# Fitting an antibody to an archaeal DUF2769 protein

The starting design is an antibody Fv that rests both of its variable domains against a DUF2769 domain-containing protein from Archaea.

Target sequence: MPEEMSPEEMEQKKEMVISMCICPSCPSWVECGEKGGYCFPTIGKSDCINEESGCICGGCPVTEEMGLTNVYYCTRGSEKEQLGK

Starting design: VH: DVQLQESGPSLVKPSQTLSLTCSVTGDSVKNGLWSWIRKFPGNRLEYMGYVDEDGRAYYNPSLKSRISITRDTSKNQYYLDLNSVTTEDTATYYCANFMLPYWGQGTLVTVSA VL: DIVLTQSPATLSVTPGNSVSLSCRASQSIYINLHWYQQKSHESPRLLIKYASTLESGIPSRFSGSGSGTDFTLSINSVETEDFGMYFCQQTRVHPWTFGGGTKLEIK

Computed backbone of the complex, before any changes:
């Protein structure tokens, strides 16, 4: 059974994360063609956002549903990377 | 459950500062993001801005530098100051949590000479 | 700013009939569209979040659909308690914005 995600399941989850994402409303957001979703493992940190000018991840439904505990995924990387450091 | 309650004057004169307080119960104001929204006569709603978990505030550009949102975690309250008001700022003002659904009951503020 | 256009502005209905309210966004907001009800002298009440998810405690006669730019709130078998204002709100792009509202009134 799917205790591990198939590539197709991972892509579907990624698209759902993007569809619910509020990163474009974040004070740190930089418009550069990215779609957000930086908290998702296969998206990861932004290539465009370099300053931590405020964060709304603490109020984001995506990070809450995924049980994520960090902030600033756009500049600091994934949950795993932040917990591992 | 979270409850929010607005308080402040119901009448403000033009050019003065409108100041409102939101009292929060059922959660600590430091543990979330908290917002102000207003509803004009004619049923138009405007999201005014919010204060984040670090106490920094972010505003609708339409309000420019007239708006200030602050908080006092020891009183479990957050505040709205809107400077240089005109009659066009007459509205019902609501405090609410960031992503909603928790709204205060609303307070009508009339700006009139 | 993203403009949310609600239509019709007023909708008259006989209780027991079903209605649909439209909200159109000026650019894609994916599913970051939420529906509120506001009755006279009350605060807005969240009905539908993320285009189609019913908020806890809201009667099942309410439903939402759509994604991208075109969204619909449906009320199956309108009850007298449903009359009032209905607003959509987007939470995709700052500043967050509301639609102009649809008034649902008794025919």
């Amino acid at each position: 059974m799917p205790e591990e995600m198939s590539p197709e399941e991972m892509e579907q989850k990624k698209e759902m994360v993007i569809s619910m994402c509020i990163c474009p409303s974040c004070p740190s957001w930089v418009e550069c063609g990215e779609k957000g979703g930086y908290c998702f493992p296969t998206i990861g940190k932004s290539d465009c956002i370099n300053e931590e000018s405020g964060c709304i991840c603490g109020g984001c439904p995506v990070t809450e549903e995924m049980g994520l505990t960090n902030v600033y995924y756009c500049t600091r990387g994934s949950e795993k990377e932040q917990l591992g450091k | 459950d979270v409850q929010l309650q607005e308080s402040g004057p119901s009448l403000v004169k033009p050019s003065q500062t409108l100041s409102l307080t939101c009292s929060v119960t059922g959660d600590s104001v430091k543990n979330g993001l908290w917002s102000w929204i207003r509803k004009f006569p004619g049923n138009r709603l405007e999201y005014m801005g919010y204060v984040d978990e670090d106490g920094r505030a972010y505003y609708n550009p339409s309000l420019k530098s007239r708006i200030s949102i602050t908080r006092d975690t020891s009183k479990n309250q957050y505040y709205l100051d809107l400077n240089s008001v005109t009659t066009e700022d007459t509205a019902t003002y609501y405090c609410a949590n960031f992503m909603l659904p928790y709204w205060g009951q609303g307070t009508l503020v009339t700006v009139s000479a | 700013d993203i403009v949310l256009t609600q239509s019709p502005a007023t909708l008259s209905v006989t209780p027991g009939n079903s209605v649909s309210l439209s909200c159109r966004a000026s650019q894609s907001i994916y599913i970051n569209l939420h529906w509120y009800q506001q009755k006279s002298h009350e605060s807005p009440r969240l009905l539908i979040k993320y285009a189609s998810t019913l908020e806890s405690g809201i009667p099942s006669r309410f439903s939402g659909s759509g994604s991208g730019t075109d969204f619909t709130l449906s009320i199956n078998s309108v009850e007298t308690e449903d009359f009032g204002m209905y607003f959509c709100q987007q939470t995709r792009v700052h500043p967050w914005t509301f639609g102009g509202g649809t008034k649902l009134e008794i025919k």

Every structure and outcome here is computed, and none has been checked by experiment. Binder residues carry H: or L: for the heavy or light chain, target residues have no prefix, and numbering runs sequentially along each chain.

The light chain covers the target from Ile18 to Ser25, with CDR-L1 against Ser19 and Met20 and CDR-L3 around Pro24 and Ser25. On the heavy side, H:Leu33, H:Tyr50 and H:Phe98 gather around Ile56. Each mutant is compared with the template, meaning the best design so far.

## The light-chain loops and the Ile56 patch

Q: What is the expected outcome of H:D54E + L:V93Y?

A: Binding likely improves, and this mutant becomes the template. L:Tyr93 keeps valine's backbone hydrogen bond to Ser25 and adds packing against Pro24, a natural partner for an aromatic ring. Neither acid at H:54 holds a steady contact, so the tyrosine is the more plausible contributor, though it is not tested alone.

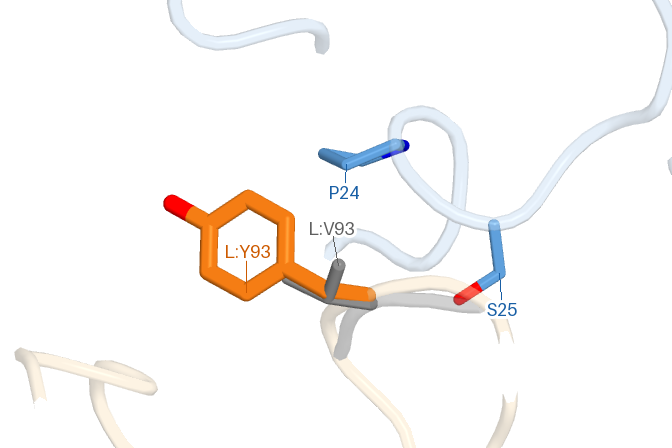
L:V93Y beside Pro24 and Ser25, with the old side chain gray, the new one orange and target residues blue. Throughout, dashed lines are the polar contacts of just the one model drawn; only those that persist from model to model count as bonds in the text.

Q: Would ordering L:Y30S + L:T91S + L:Y93I give me a better binder?

A: No, it is predicted to be worse. L:Ile93 gives up the Pro24 packing and the Ser25 bond, while L:91 stays marginal. L:Ser30 trades packing on Ser19 for a hydrogen bond to its backbone, but neighbouring L:Ile31 loses its own bond there.

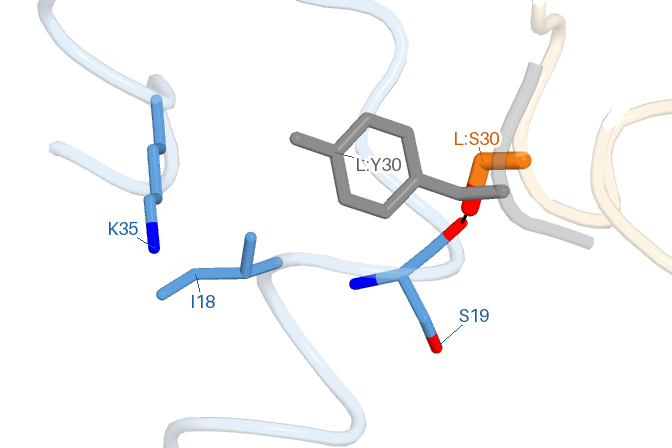
L:Y30S with target Ile18, Ser19 and Lys35.

Q: Is binding gained or reduced with H:Y50K + H:F98P?

A: Predicted binding is greatly reduced. Both original rings lie against Ile56, and H:Phe98 also covers Gly59. The mutant cannot be placed reliably, so its contacts are unknown, but a charge and a backbone-constraining proline probably suit this nonpolar patch poorly.

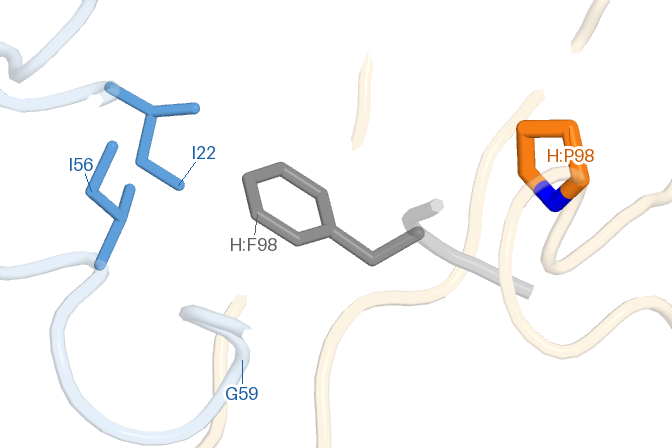
H:F98P laid onto the template's pose, with target Ile22, Ile56 and Gly59.

Q: How is H:Y58F + L:Y30M + L:T91Y expected to compare with the template?

A: It likely binds better, and all three replacements carry forward. Where threonine only grazes Ile22 and Ser25, L:Tyr91 packs against the first and bonds to the second through its backbone, suggesting that the larger residue fills available space. H:Phe58 keeps Pro27 but loses Gly54, and L:Met30 still rests on Ser19. Contacts also shift along CDR-L1, so no single replacement can take the credit.

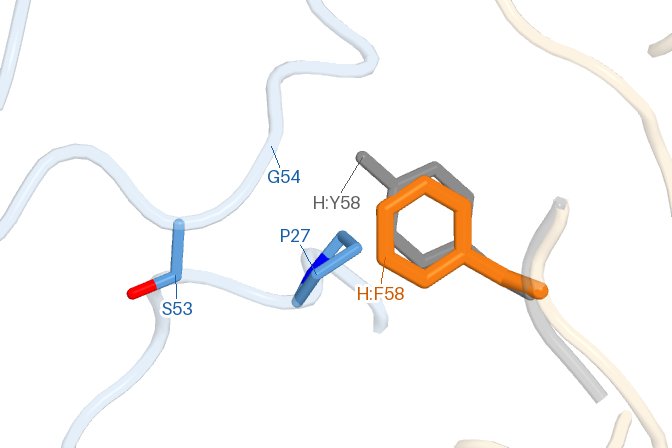
H:Y58F with target Pro27, Ser53 and Gly54.

## Around Ser19, Pro24 and Ser25

Q: Would H:F58P + L:I31K + L:R92K + L:Y93N make a better binder?

A: No, the prediction is far worse, with no dependable pose. In the template, H:Phe58 covers Pro27, L:Ile31 meets Ser19 and Met20, and L:Arg92 and L:Tyr93 hold Pro24 and Ser25. Disturbing them together may remove too much support at once.

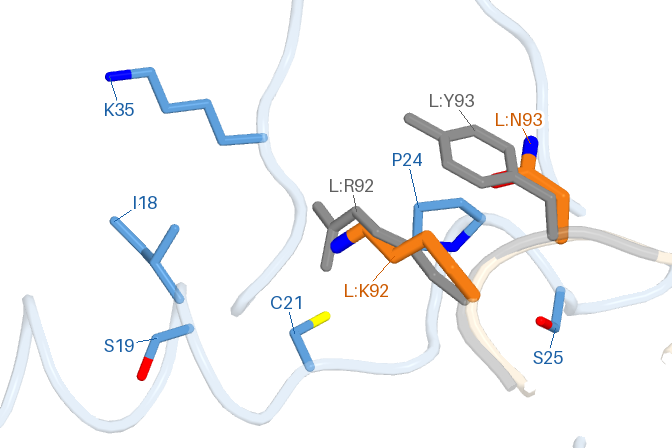
L:R92K + L:Y93N with target Cys21, Pro24, Ser25 and nearby residues.

Q: Is binding gained or reduced with L:I31L + L:H94V?

A: Neither; predicted binding is about the same, and the template stays. L:Leu31 gains a backbone-to-backbone bond with Ser19 but lets go of Met20, and L:Asn32 loses its Ser19 bond. L:Val94 settles against Ser25, which histidine only brushes. The gains and losses seem to cancel.

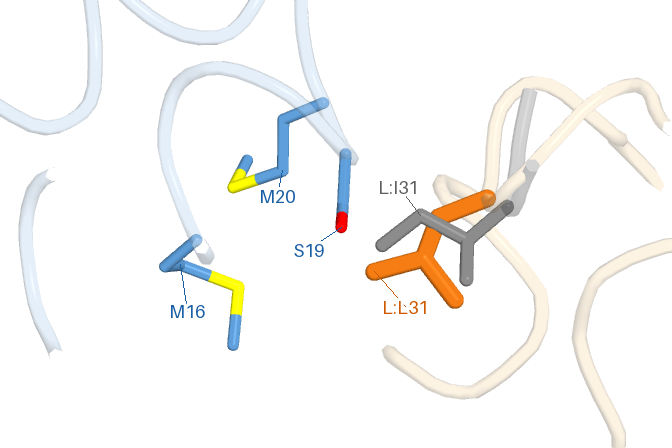
L:I31L with target Met16, Ser19 and Met20.

Q: What is the expected outcome of H:L33F + L:Y50L + L:R92S + L:Y93W?

A: Binding is likely much impaired. The replacements alter H:Leu33 against Ile56, L:Tyr50 against Met20, Pro61 and Glu65, and the CDR-L3 pair against Pro24. Serine lacks arginine's reach, and leucine lacks tyrosine's hydrogen-bonding hydroxyl, but without a trustworthy pose the cause remains open.

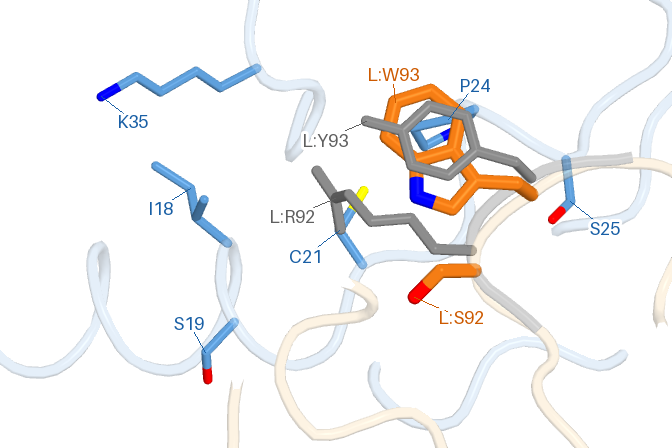
L:R92S + L:Y93W with target Cys21, Pro24, Ser25 and nearby residues.

Q: Would ordering L:Y91V + L:R92K + L:Y93H give me a better binder?

A: No, a worse one is predicted. L:Lys92 reproduces arginine's contacts and adds a bond to the Ile18 backbone. L:Val91 and L:His93 keep their backbone bonds to Ser25 but lose the packing on Ile22 and Pro24, respectively. This suggests that hydrogen bonds alone cannot stand in for the surface the tyrosines cover.

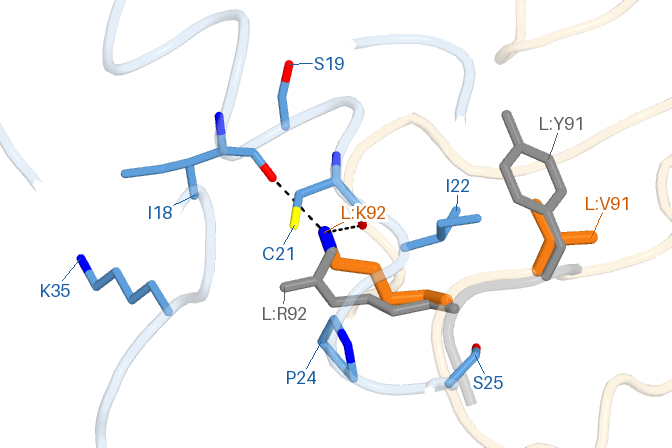
L:R92K + L:Y91V with target residues including Ile18, Cys21, Ile22 and Ser25.

## CDR-H2 and the light-chain loops

Q: Is binding gained or reduced with H:E54V + H:F58G + L:Y91S + L:H94V?

A: It is reduced in the prediction. Glycine leaves H:58 with no side chain to lay on Pro27, and L:Ser91 scarcely reaches Ile22. H:Val54 loses a faint contact with Tyr72. L:Val94 again packs against Ser25, and some contacts appear elsewhere, but these apparently do not make up for the missing rings.

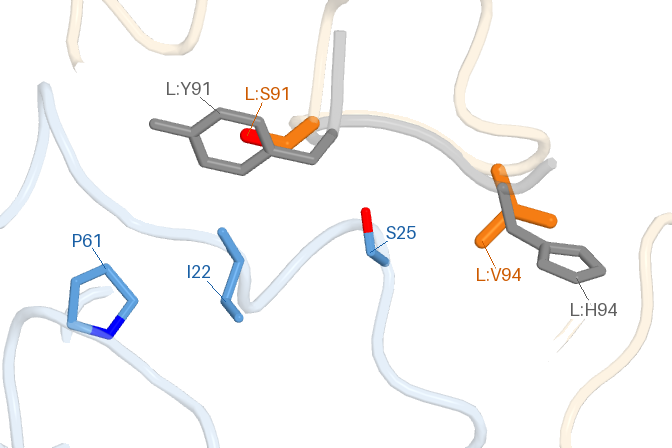
L:Y91S + L:H94V with target Ile22, Ser25 and Pro61.

Q: How is H:E54P + L:R92I expected to compare with the template?

A: It likely binds far worse, and no reliable pose emerges. L:Arg92 donates a hydrogen bond to the Cys21 backbone, which isoleucine's side chain cannot do. H:Glu54 only skims Tyr72, but proline could distort its loop, so either replacement may be responsible.

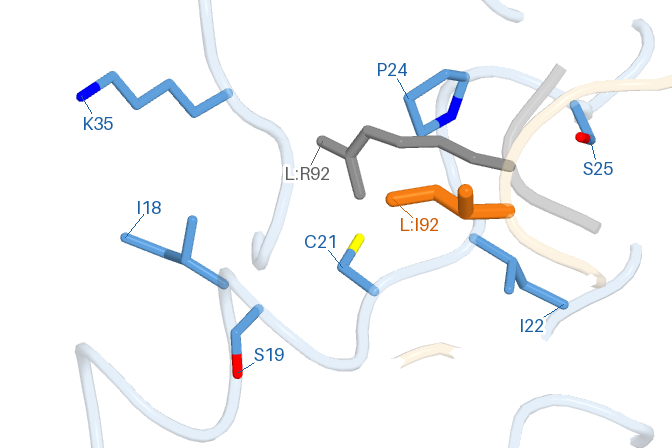
L:R92I with target Cys21, Pro24, Ser25 and nearby residues.

Q: Would H:Y50K + H:F58N + L:I31P make a better binder?

A: No, it is predicted to be far worse. The new residues still meet Ile56, Pro27 and Ser19, respectively. However, L:31 and L:Tyr50 lose Met20, and backbone bonding from L:Tyr91 and L:Arg92 to Ser25 thins out. Polar side chains may be poor substitutes for rings on nonpolar surfaces even when they stay in contact.

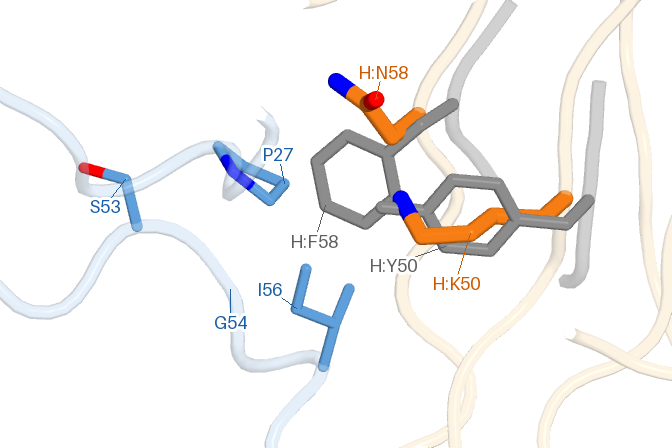
H:F58N + H:Y50K with target Pro27, Ser53, Gly54 and Ile56.

Q: Is binding gained or reduced with L:Y91T + L:W96F?

A: Modelled binding is reduced. Returning L:91 to threonine gives up the Ile22 packing and the backbone bond to Ser25. L:Trp96 both presses on Ser25 and hydrogen-bonds to it, whereas phenylalanine, smaller and without a ring NH, hardly reaches it. Both losses plausibly count.

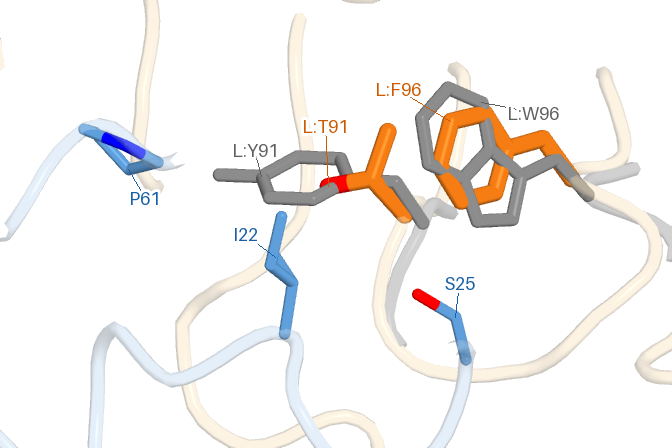
L:Y91T + L:W96F with target Ile22, Ser25 and Pro61.

Q: What is the expected outcome of H:D52T + L:I29V + L:I31L + L:H94V?

A: Binding likely improves, and this mutant becomes the template. L:Leu31 and L:Val94 repeat their earlier contacts with Ser19 and Ser25. That pair is neutral on its own, so the gain seems to need H:D52T, L:I29V or both. The effect may be indirect: H:Thr52 only grazes Cys55 and L:Val29 makes no steady contact, yet H:Glu54 now packs against Tyr72 and hydrogen-bonds to it.

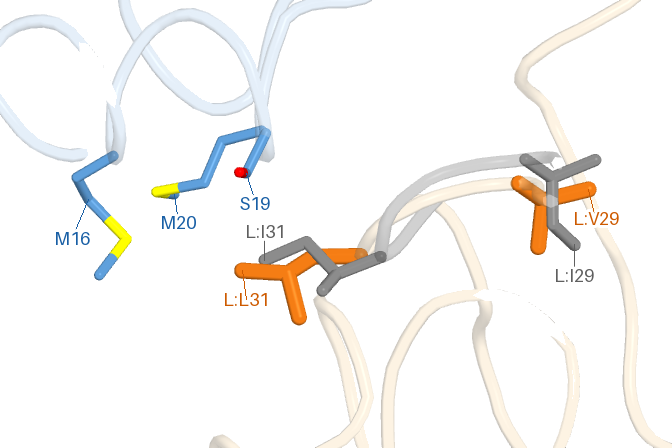
L:I31L + L:I29V with target Met16, Ser19 and Met20.

## The target loop from Glu52 to Ile56

Q: Would ordering H:Y50A + H:R56P + H:F98L give me a better binder?

A: No, a far worse one is expected. H:Ala50 and H:Leu98 lose steady contact with the target, stripping the aromatic cover from Ile56. H:Pro56 still touches Ser53 but cannot donate arginine's hydrogen bonds to the Glu52 and Ser53 backbone. New contacts with Cys55 do not appear to compensate.

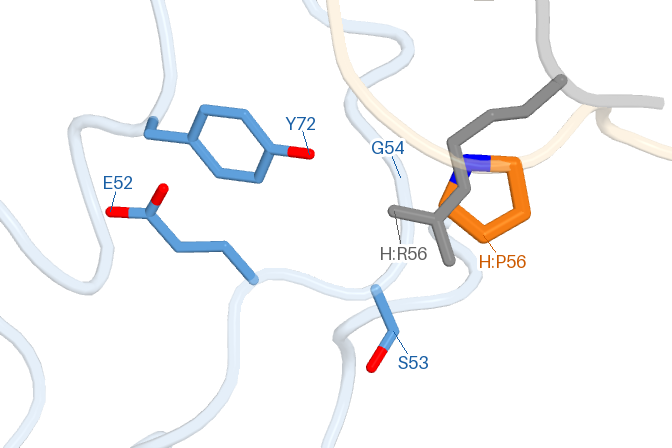
H:R56P with target Glu52, Ser53, Gly54 and Tyr72.

Q: Is binding gained or reduced with H:R56Q + L:Y91Q + L:W96Y?

A: Predicted binding is reduced. H:Gln56 loses the bonds to Glu52 and Ser53, L:Gln91 only brushes Ile22 and Ser25, and a salt bridge between L:Lys49 and Glu64 disappears. L:Tyr96 preserves both the packing and the hydrogen bond at Ser25, making the glutamines the likelier cause.

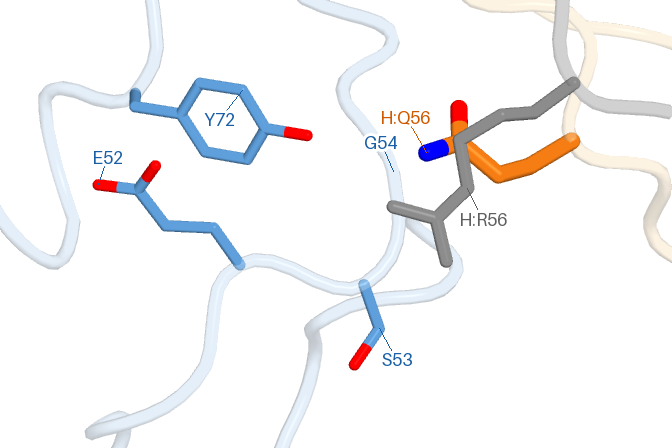
H:R56Q with target Glu52, Ser53, Gly54 and Tyr72.

## The whole interface

The best design combines H:D52T + H:D54E + H:Y58F with L:I29V + L:Y30M + L:I31L + L:T91Y + L:V93Y + L:H94V. It is predicted to bind far better than the start, and its interface is modelled with confidence.

Final design: VH: DVQLQESGPSLVKPSQTLSLTCSVTGDSVKNGLWSWIRKFPGNRLEYMGYVTEEGRAFYNPSLKSRISITRDTSKNQYYLDLNSVTTEDTATYYCANFMLPYWGQGTLVTVSA VL: DIVLTQSPATLSVTPGNSVSLSCRASQSVMLNLHWYQQKSHESPRLLIKYASTLESGIPSRFSGSGSGTDFTLSINSVETEDFGMYFCQQYRYVPWTFGGGTKLEIK

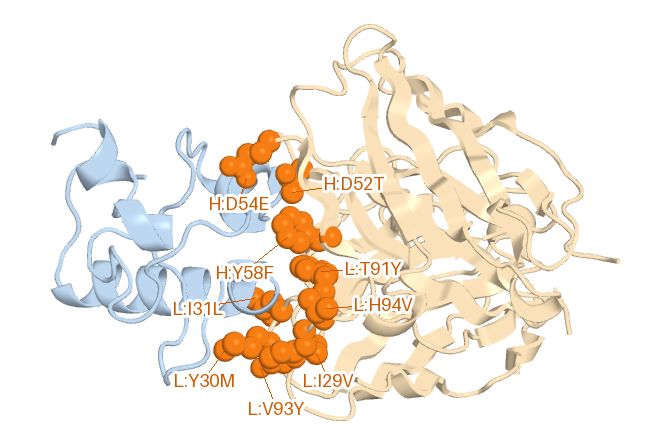
The final complex, with the target pale blue, the binder pale orange and side chains that differ from the start as orange spheres.

The predictions favor aromatic cover over the target's nonpolar spots: L:Tyr91 on Ile22, L:Tyr93 on Pro24, H:Phe58 on Pro27, and H:Tyr50 and H:Phe98 on Ile56. L:Tyr50, against Met20 and Pro61, fits the same pattern.

They also favor long hydrogen-bond donors facing the target's backbone, with L:Arg92 at Cys21 and H:Arg56 at Glu52 and Ser53. Ser25 appears to suit a ring that can also hydrogen-bond, such as L:Trp96, and Tyr72 finds a partner in H:Glu54. Lysine at L:92 and tyrosine at L:96 can keep the local contacts, though both appear only in mutants that fare worse. There is some latitude at L:31 and L:94, where leucine and valine together are tolerated.

Because the replacements come in groups, these preferences are inferences. On that footing, the predictions argue against swapping the packing rings for small or polar residues, shortening the arginines, or putting proline into the contact loops.